# Variants of an antibody Fv against Roadblock/LAMTOR2 domain-containing protein

Target, Roadblock/LAMTOR2 domain-containing protein: MVAEALDRLHDRHPGCETLAFADLSTQMVLITNAKTTFRREGLDSLCAEAALAFGTDREPAIGDGAARTVFVATRDHLRIYLRSAHEPHDVLCCVCAHDTAIDFFLQDARACLETISHDV

Starting Fv, with heavy (HC) and light (LC) chains each numbered sequentially: VH: EVQLVQSGAEVKKPGESLKISCKGSGYSSTDRLLGWVRQMPGKGLEWMGIIDLKNSDARYSPSFQGQVTISADKSITTAYLQWSSLKASDTAMYYCARGKGILTPENLHWGQGTLVTVSS VL: DIVMTQTPLSSPVTLGQPASISCRSSQSLLALIGKGFLYWLQQRPGQPPRLLIYEISKRASGVPDRFSGSGAGTDFTLKISRVEAEDVGVYYCMQGTELPKTFGGGTKVEIK

Here is the predicted structure of the unmutated complex.
């Protein structure tokens, strides 16, 4: 179910080669899309960056001021981190090509994240 | 030098169809996103939807889903806003706006507007 | 959907005096790399909107330095240090964080 949802998101946005659902409280990637080329160490690095991006506390801020989307641009890729509104320790870590249609991807990725967060 | 030129004002009766256009020039291939905005007389701005000109994928505000159609021509220079059956409440100014999305918002440019008047 | 609440509805101002417009979002617009997805638009009478401020505080090309934007998280402000006659119009905040994109209700700046 979660893996299938991530694979569907990747199929719609093939420039986003790595999609990883992770738990901020444990800083662990739980599942990825099937076609990711990232290894465990790379996935752990993404999750650690997500934790840093959303703050260091294990109780993410509740309410209007808390960030829900973070971008990190690198020379080679755009990294996008999305935090669930309903389960604030659930995060989707995305590694995308620089030419990604960002507004469209974010809408689909947000919907995907909220769906899989309800199911977990 | 970026320009968006919209089609001329329209006077229509309820029940008639209408298709208005927004033609861009001076855009790079990365300026692929175009949005439509409604402004009813004396009212504020309302975002209607957005299209990715490269693949003609369109997304709508919930308030406009099923009410209008946003499309583009194959040359990726012109977008359209279309009604199959106009209502008097569709009387408004309609603007197009174009840019790269949230990562380069400084490139957001606006058309001159198309006034649509629907009356019996 | 992110709701944008803008105050005041109308801001009558004496020429040369400051004006301040407030915008509040229903959720944070902040991003890690220092980018905020909050824009300010100006619409002069009879004209299309134009971009004034992007990324909370950055002025668009050709915008005078009497316009400044500030804010963080959910609370944002547009200031005009000395209002001129050409500044008459309606000002809108807009969020670009997610679809659907949403606008504040507008603030009419006028000379009293």
């Amino acid at each position: 179910m979660v893996a299938e949802a991530l694979d569907r998101l990747h199929d719609r946005h093939p420039g986003c080669e790595t999609l990883a659902f992770a738990d901020l409280s444990t800083q662990m990637v739980l599942i990825t899309n099937a076609k990711t080329t990232f290894r465990r160490e790379g996935l752990d690095s993404l999750c650690a960056e997500a934790a840093l991006a959303f703050g260091t506390d294990r109780e993410p801020a509740i309410g209007d001021g808390a960030a829900r989307t973070v971008f990190v641009a690198t020379r080679d890729h755009l990294r996008i981190y999305l935090r669930s509104a309903h389960e604030p320790h659930d995060v989707l870590c995305c590694v995308c090509a620089h030419d990604t249609a960002i507004d469209f991807f974010l809408q689909d990725a947000r919907a995907c994240l909220e769906t899989i967060s309800h199911d977990v | 030098e970026v320009q968006l030129v919209q089609s001329g004002a329209e006077v229509k009766k309820p029940g008639e169809s209408l298709k208005i256009s927004c033609k861009g020039s001076g855009y790079s291939s990365t300026d692929r996103l175009l949005g439509w905005v409604r402004q009813m007389p004396g009212k504020g701005l309302e975002w209607m939807g957005i299209i990715d000109l490269k693949n003609s994928d369109a997304r709508y505000s919930p308030s406009f889903q099923g009410q209008v159609t946003i499309s583009a021509d194959k040359s990726i220079t012109t977008a359209y806003l279309q009604w199959s059956s106009l209502k008097a409440s569709d009387t408004a100014m309609y603007y197009c706006a174009r840019g790269k999305g949230i990562l380069t918002p400084e490139n957001l440019h606006w058309g001159q507007g198309t006034l649509v008047t629907v009356s019996s | 959907d992110i709701v944008m609440t803008q105050t005041p509805l109308s801001s009558p101002v004496t020429l040369g005096q400051p004006a301040s417009i407030s915008c509040r979002s229903s959720q944070s617009l902040l991003a890690l790399i220092g980018k905020g997805f909050l824009y300010w638009l100006q619409q002069r009478p009879g004209q299309p909107p134009r971009l004034l401020i992007y990324e909370i505080s950055k002025r668009a090309s050709g915008v005078p330095d009497r316009f400044s934007g500030s804010g963080a998280g959910t609370d944002f402000t547009l200031k005009i240090s000395r209002v001129e006659a050409e500044d008459v119009g309606v000002y809108y905040c807009m969020q670009g964080t997610e679809l659907p994109k949403t606008f504040g209700g507008g603030t009419k700046v006028e000379i009293k």

All structures and binding outcomes came from computational prediction, and none was measured.

## HC D57Y and LC F37V

In the starting design, which served as the first template, HC Asp57 lay against target Phe104 and LC Phe37 against target Phe71. Grafting HC D57Y and LC F37V onto it loosened its predicted grip. HC Tyr57 still met target Phe104, but LC Val37 held no stable contact. Losing the aromatic pairing may have outweighed new polar contacts with target His98 and Asp99, although neither edit was tested alone.

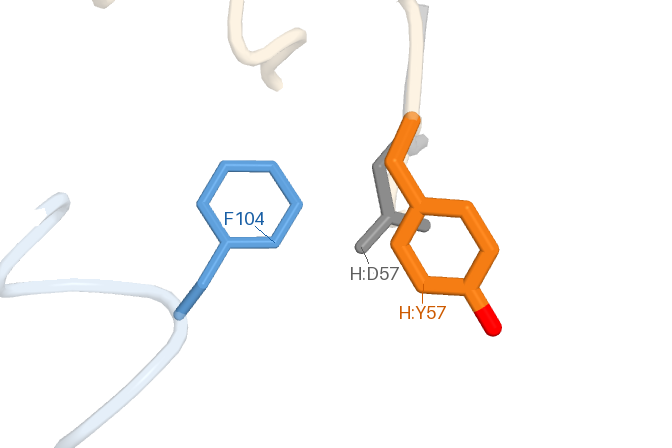
HC D57Y beside target Phe104, with the old side chain in gray, the new one in orange and the target in blue. In every panel, a dashed line is a polar contact in that particular model; the text counts only contacts that most of the models share.

## HC L33I+D52Y+K54S+I102V

HC Leu33 contacted target Asp103 and Phe104, HC Asp52 met target Phe104, and HC Ile102 met target Phe71 and Ile102. HC Lys54 had no regular partner. Predicted binding of this candidate was severely impaired. It could not be placed reliably on the target, so contacts could not identify the responsible edit.

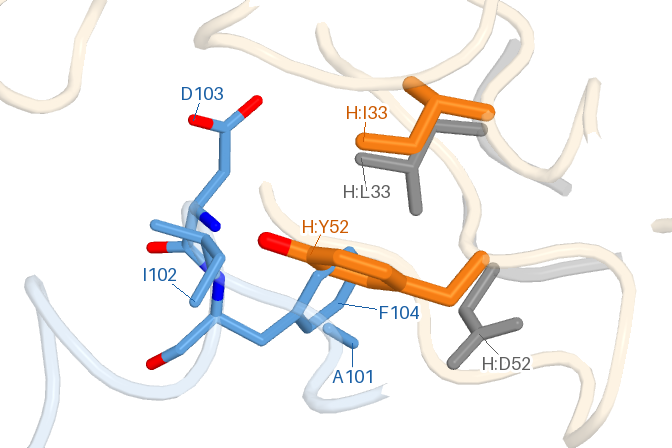
HC D52Y+L33I with target Ala101, Ile102, Asp103 and Phe104.

## HC D52Y+K54G+L103N and LC I33L

This candidate again replaced HC Asp52 and Lys54, along with HC Leu103, which rested on target Phe71 and Leu78, and LC Ile33, which grazed target Phe71 and Val72. When introduced into the template, the edits greatly impaired modelled binding. No dependable complex emerged. The recurrence of HC D52Y suggested crowding near target Phe104, without establishing it.

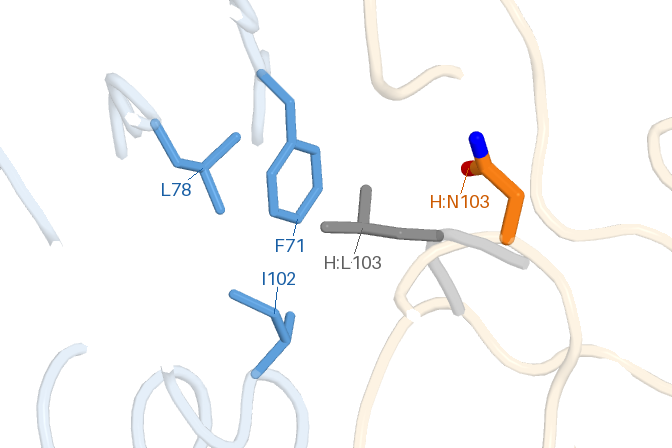
HC L103N with target Phe71, Leu78 and Ile102.

## LC I33P

LC Ile33, in CDR-L1 and only marginally in contact with target Phe71 and Val72, was changed to proline. The variant behaved as an improved binder in the prediction and became the template. LC Pro33 made no lasting contact itself, but LC Ser28 gained a hydrogen bond to the target Ala66 backbone. HC Leu33 and Ile50 reached target Ala101 and Asp103, respectively, while HC Ile102 eased away from target Ile102. Proline restricts the backbone and may have favored a loop shape suited to the target.

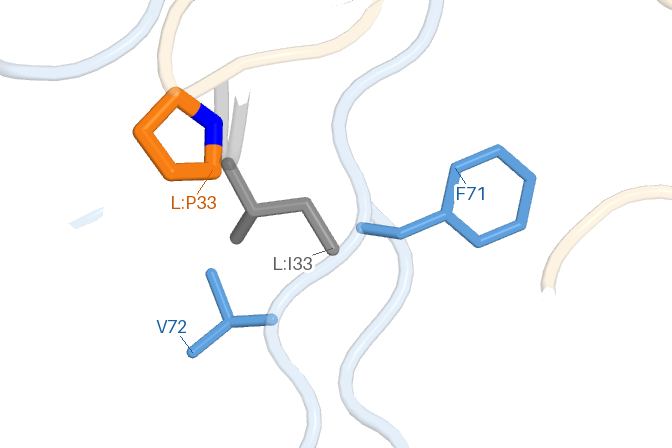
LC I33P with target Phe71 and Val72.

## HC I51A+I102V

Two isoleucines were shortened: HC Ile51 in CDR-H2, which brushed target Phe104, and HC Ile102 in CDR-H3, which now only skimmed target Ile102. Once both edits were introduced, the Fv became a tighter predicted binder, and they were carried forward. HC Ala51 remained peripheral, whereas HC Val102 settled against target His98. That contact may have helped, but the effects of the two edits were not separated.

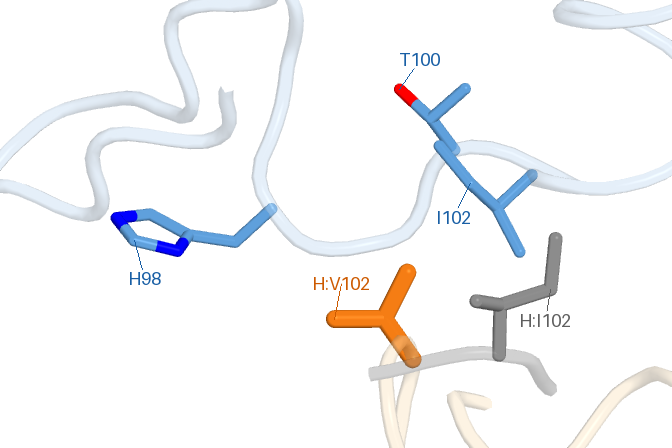
HC I102V with target His98, Thr100 and Ile102.

## HC L103Q and LC T97L

HC Leu103 leaned on target Phe71, and the backbone of LC Thr97 hydrogen-bonded to target Arg110. Grafting HC L103Q and LC T97L onto the template left its computed grip about the same, and the template was retained. Both interactions gave way to glancing contacts, while LC Ala31 and Leu32 gained packing against target Thr69 and Phe54, respectively. The gains and losses plausibly offset each other.

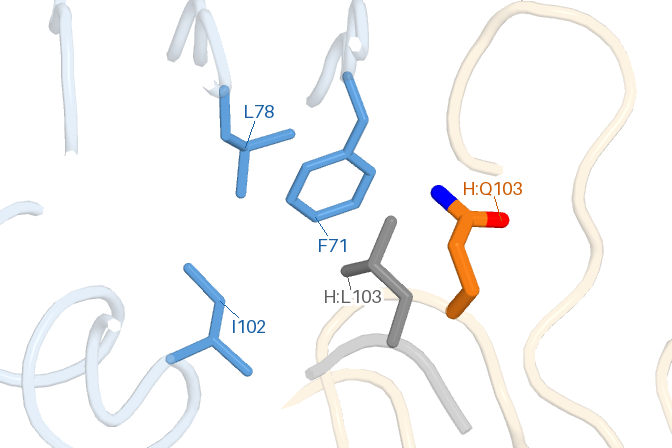
HC L103Q with target Phe71, Leu78 and Ile102.

## HC D57W+R59D+E106N and LC L32W

HC Asp57 and Arg59 both contacted target Phe104, and the arginine also formed a hydrogen bond with target Gln107 and a salt bridge with target Asp108. HC Glu106 lay near the like-charged target Asp103, and LC Leu32 nestled against target Ala53, Ala67 and Val70. In terms of predicted binding, the variant was heavily impaired, and its placement was uncertain. An acid facing target Asp108 and a bulky indole at LC position 32 were both plausible causes.

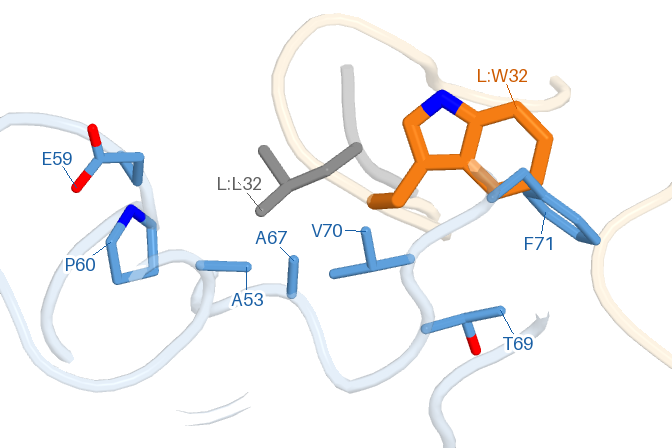
LC L32W with nearby target residues, including Ala53, Ala67 and Val70.

## HC K100M+V102I+L103Q and LC T97L

HC Lys100 had no consistent contact, HC Val102 met target His98, HC Leu103 met target Phe71, and the LC Thr97 backbone bonded to target Arg110. Introduced together, the four edits improved predicted binding, giving a new template.

The restored HC Ile102 fitted against target Phe71, Ile102 and Asp103, with a backbone hydrogen bond to the last. HC Gln103 contacted target Ile102, LC Leu97 grazed target Leu106, and HC Met100 remained unengaged. Because HC L103Q and LC T97L had been neutral as a pair, the gain apparently required HC K100M, V102I or both. The contacts pointed to the isoleucine, although the earlier improvement with valine suggested that context mattered.

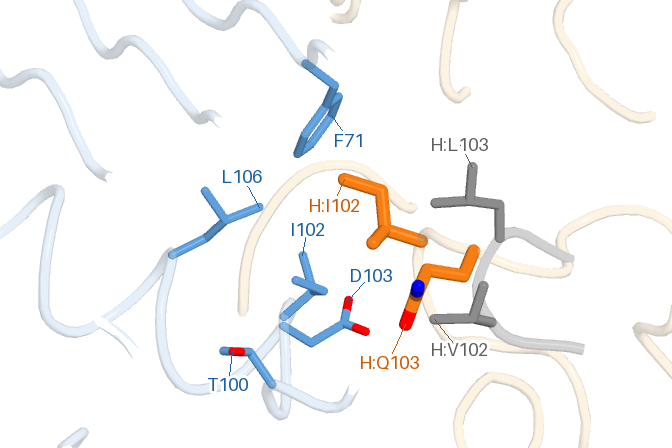
HC V102I+L103Q with target Phe71, Thr100, Ile102, Asp103 and Leu106.

## HC N55Q+D57T+I102E and LC L30W

HC Asn55 lightly touched target Ala101, HC Asp57 met target Phe104, and LC Leu30 met target Ala67. HC Ile102 sat among target Phe71, Ile102 and Asp103. The candidate behaved as a badly compromised binder in the model. HC Glu102 still reached target Phe71, but lost the backbone hydrogen bond and brought negative charge close to target Asp103. Repulsion probably contributed, though contacts also faded at the other three edited positions.

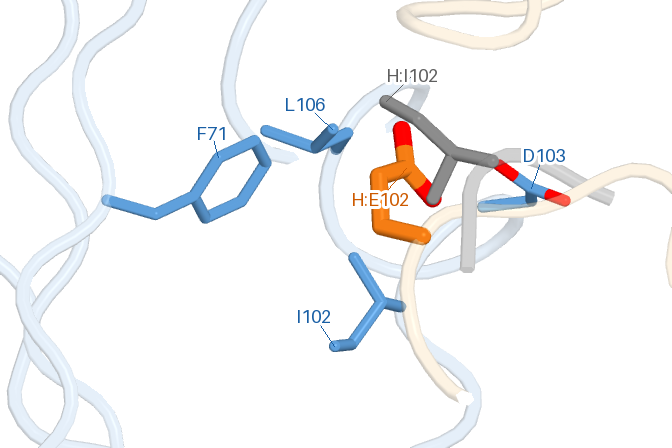
HC I102E with target Phe71, Ile102, Asp103 and Leu106.

## HC D57F+R59G and LC Q27S+P100S

HC Asp57 rested on target Phe104, and HC Arg59 engaged target Phe104, Gln107 and Asp108. LC Gln27 hydrogen-bonded to target Arg68, and LC Pro100 just reached target Gln107. With all four replaced, the Fv became a far weaker predicted binder. No trustworthy binding mode was obtained. Loss of the arginine's interactions would fit both this candidate and the one carrying HC R59D, but neither isolated that position.

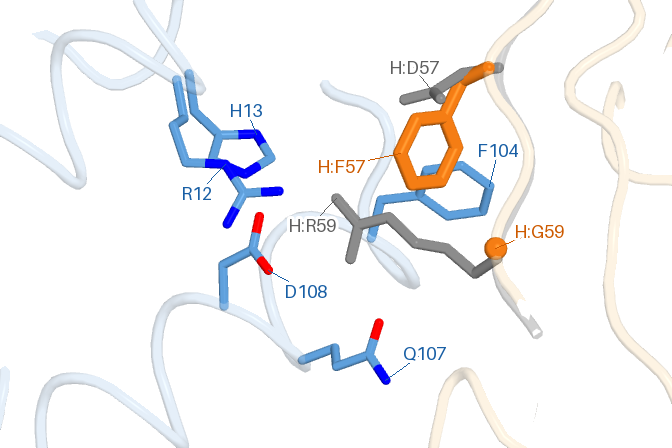
HC R59G+D57F with target Arg12, His13, Phe104, Gln107 and Asp108.

## HC S29N+D52L

HC Ser29 had no persistent partner, whereas HC Asp52 adjoined target Phe104. Grafting HC S29N+D52L onto the template sharply loosened its expected grip, leaving no well-defined complex. Every candidate that replaced HC Asp52 with a larger, uncharged residue had fared similarly. The small carboxylate may have helped shape CDR-H2 around the target's ring, although it was never edited alone.

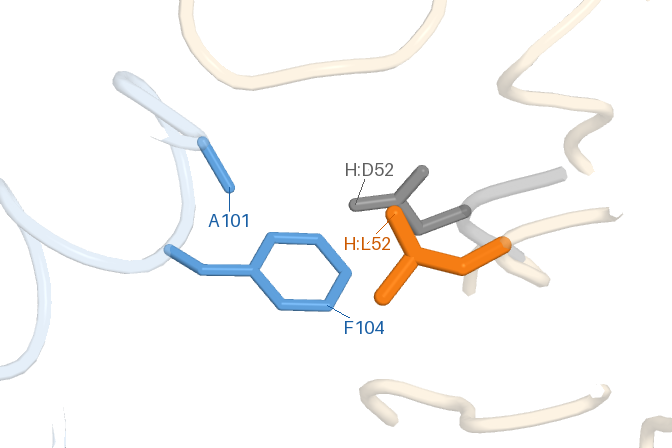
HC D52L with target Ala101 and Phe104.

## HC R32D and LC S28L+L97V+P100H

HC Arg32 bonded to the target Asp99 backbone and contacted target Ala101. LC Ser28 hydrogen-bonded to the backbone of target Asp64, Gly65 and Ala66, while LC Leu97 and Pro100 brushed target Leu106 and Gln107, respectively. Computed binding of the variant was strongly impaired.

The Fv shifted on the target. HC Asp32 held no stable contact, LC Leu28 merely rested against target Asp64, and LC Gln27 lost its bond to target Arg68. New hydrogen bonds, including one between LC His100 and target Gln107, apparently could not make up for the lost polar anchors.

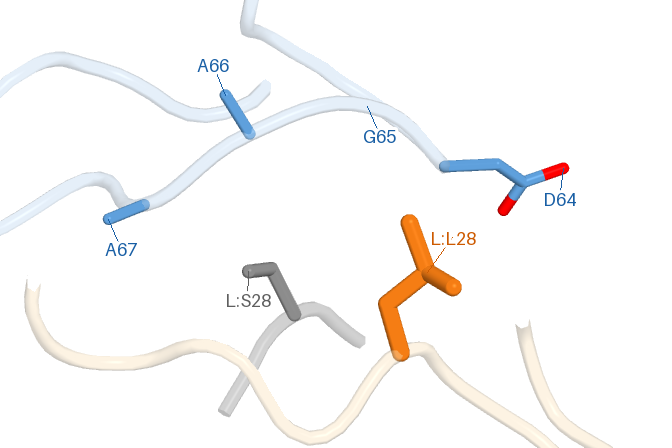
LC S28L with target Asp64, Gly65, Ala66 and Ala67.

## HC N55S+I102P

HC Asn55 skimmed target Ala101, and HC Ile102 combined packing with its backbone hydrogen bond to target Asp103. When introduced into the template, HC N55S+I102P impaired predicted binding. HC Ser55 had no steady partner, and HC Pro102 kept target Phe71 and Ile102 but lost target Asp103. Proline lacks an amide hydrogen, which may explain the missing bond, though a contribution from the serine was not excluded.

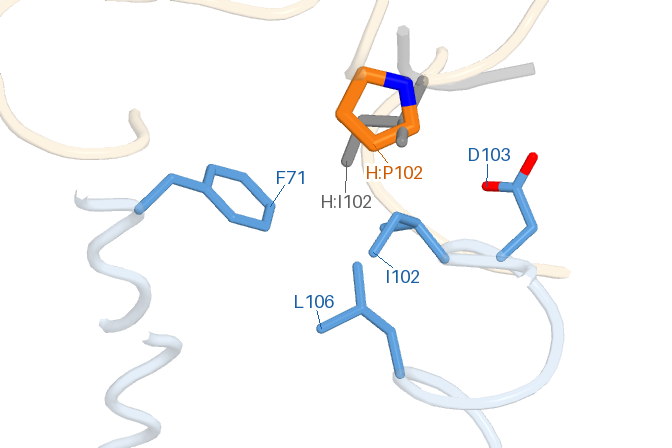
HC I102P with target Phe71, Ile102, Asp103 and Leu106.

## HC S29G and LC S28A+L32R+L99K

HC Ser29 was unengaged, while LC Ser28 bonded to the target loop from Asp64 to Ala66. LC Leu32 lay against target Ala67 and Val70 and paired its backbone with target Thr69 and Phe71. LC Leu99 covered target Asp103, Phe104 and Gln107. The candidate was predicted to be a severely compromised binder and had no reliable orientation on the target. Placing charges at two packed leucine sites and removing the serine hydroxyl could each have contributed.

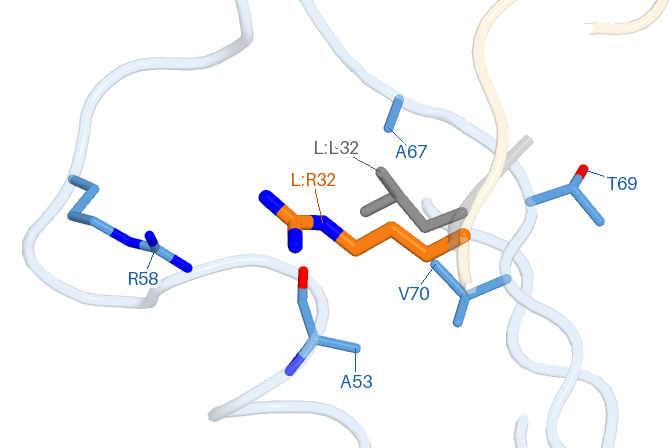
LC L32R with target Ala53, Arg58, Ala67, Thr69 and Val70.

## HC I51A+K100M+L103Q and LC I33P+T97L

The best design carried these five net edits, HC position 102 having returned to isoleucine. Its predicted binding ranked far above that of the starting Fv, and its interface was modelled with confidence.

Final sequence: VH: EVQLVQSGAEVKKPGESLKISCKGSGYSSTDRLLGWVRQMPGKGLEWMGIADLKNSDARYSPSFQGQVTISADKSITTAYLQWSSLKASDTAMYYCARGMGIQTPENLHWGQGTLVTVSS VL: DIVMTQTPLSSPVTLGQPASISCRSSQSLLALPGKGFLYWLQQRPGQPPRLLIYEISKRASGVPDRFSGSGAGTDFTLKISRVEAEDVGVYYCMQGLELPKTFGGGTKVEIK

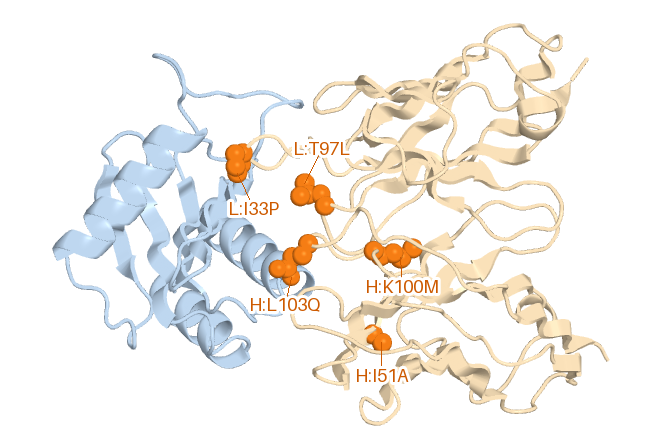
The final complex, with the target in pale blue, the Fv in pale orange and side chains differing from the start as orange spheres.

The predictions favored surrounding Phe104 on the target helix with HC Ile50, Asp52, Asp57 and Arg59 and LC Leu99. Complementary charges bordered this patch: HC Lys54, HC Arg59, LC Lys101 and LC Glu98 paired with target Asp99, Asp108, Asp103 and Arg110, respectively, and HC Arg32 held the target Asp99 backbone. At HC position 102, they favored a branched aliphatic residue, which in the best design packed against target Phe71 and Ile102 and bonded through its backbone to target Asp103.

In CDR-L1, the favored arrangement was a small hydrogen-bonding serine at LC position 28 for the target loop, leucine at 32 along the target strand, and proline at 33, the only edit with an isolated benefit. The predictions disfavored candidates with acids at HC 32, 59 or 102, proline at HC 102, glycine at HC 59, larger residues at HC 52 or LC 28 and 32, or charges at LC 32 and 99. Each of these cautions was inferred from combined edits.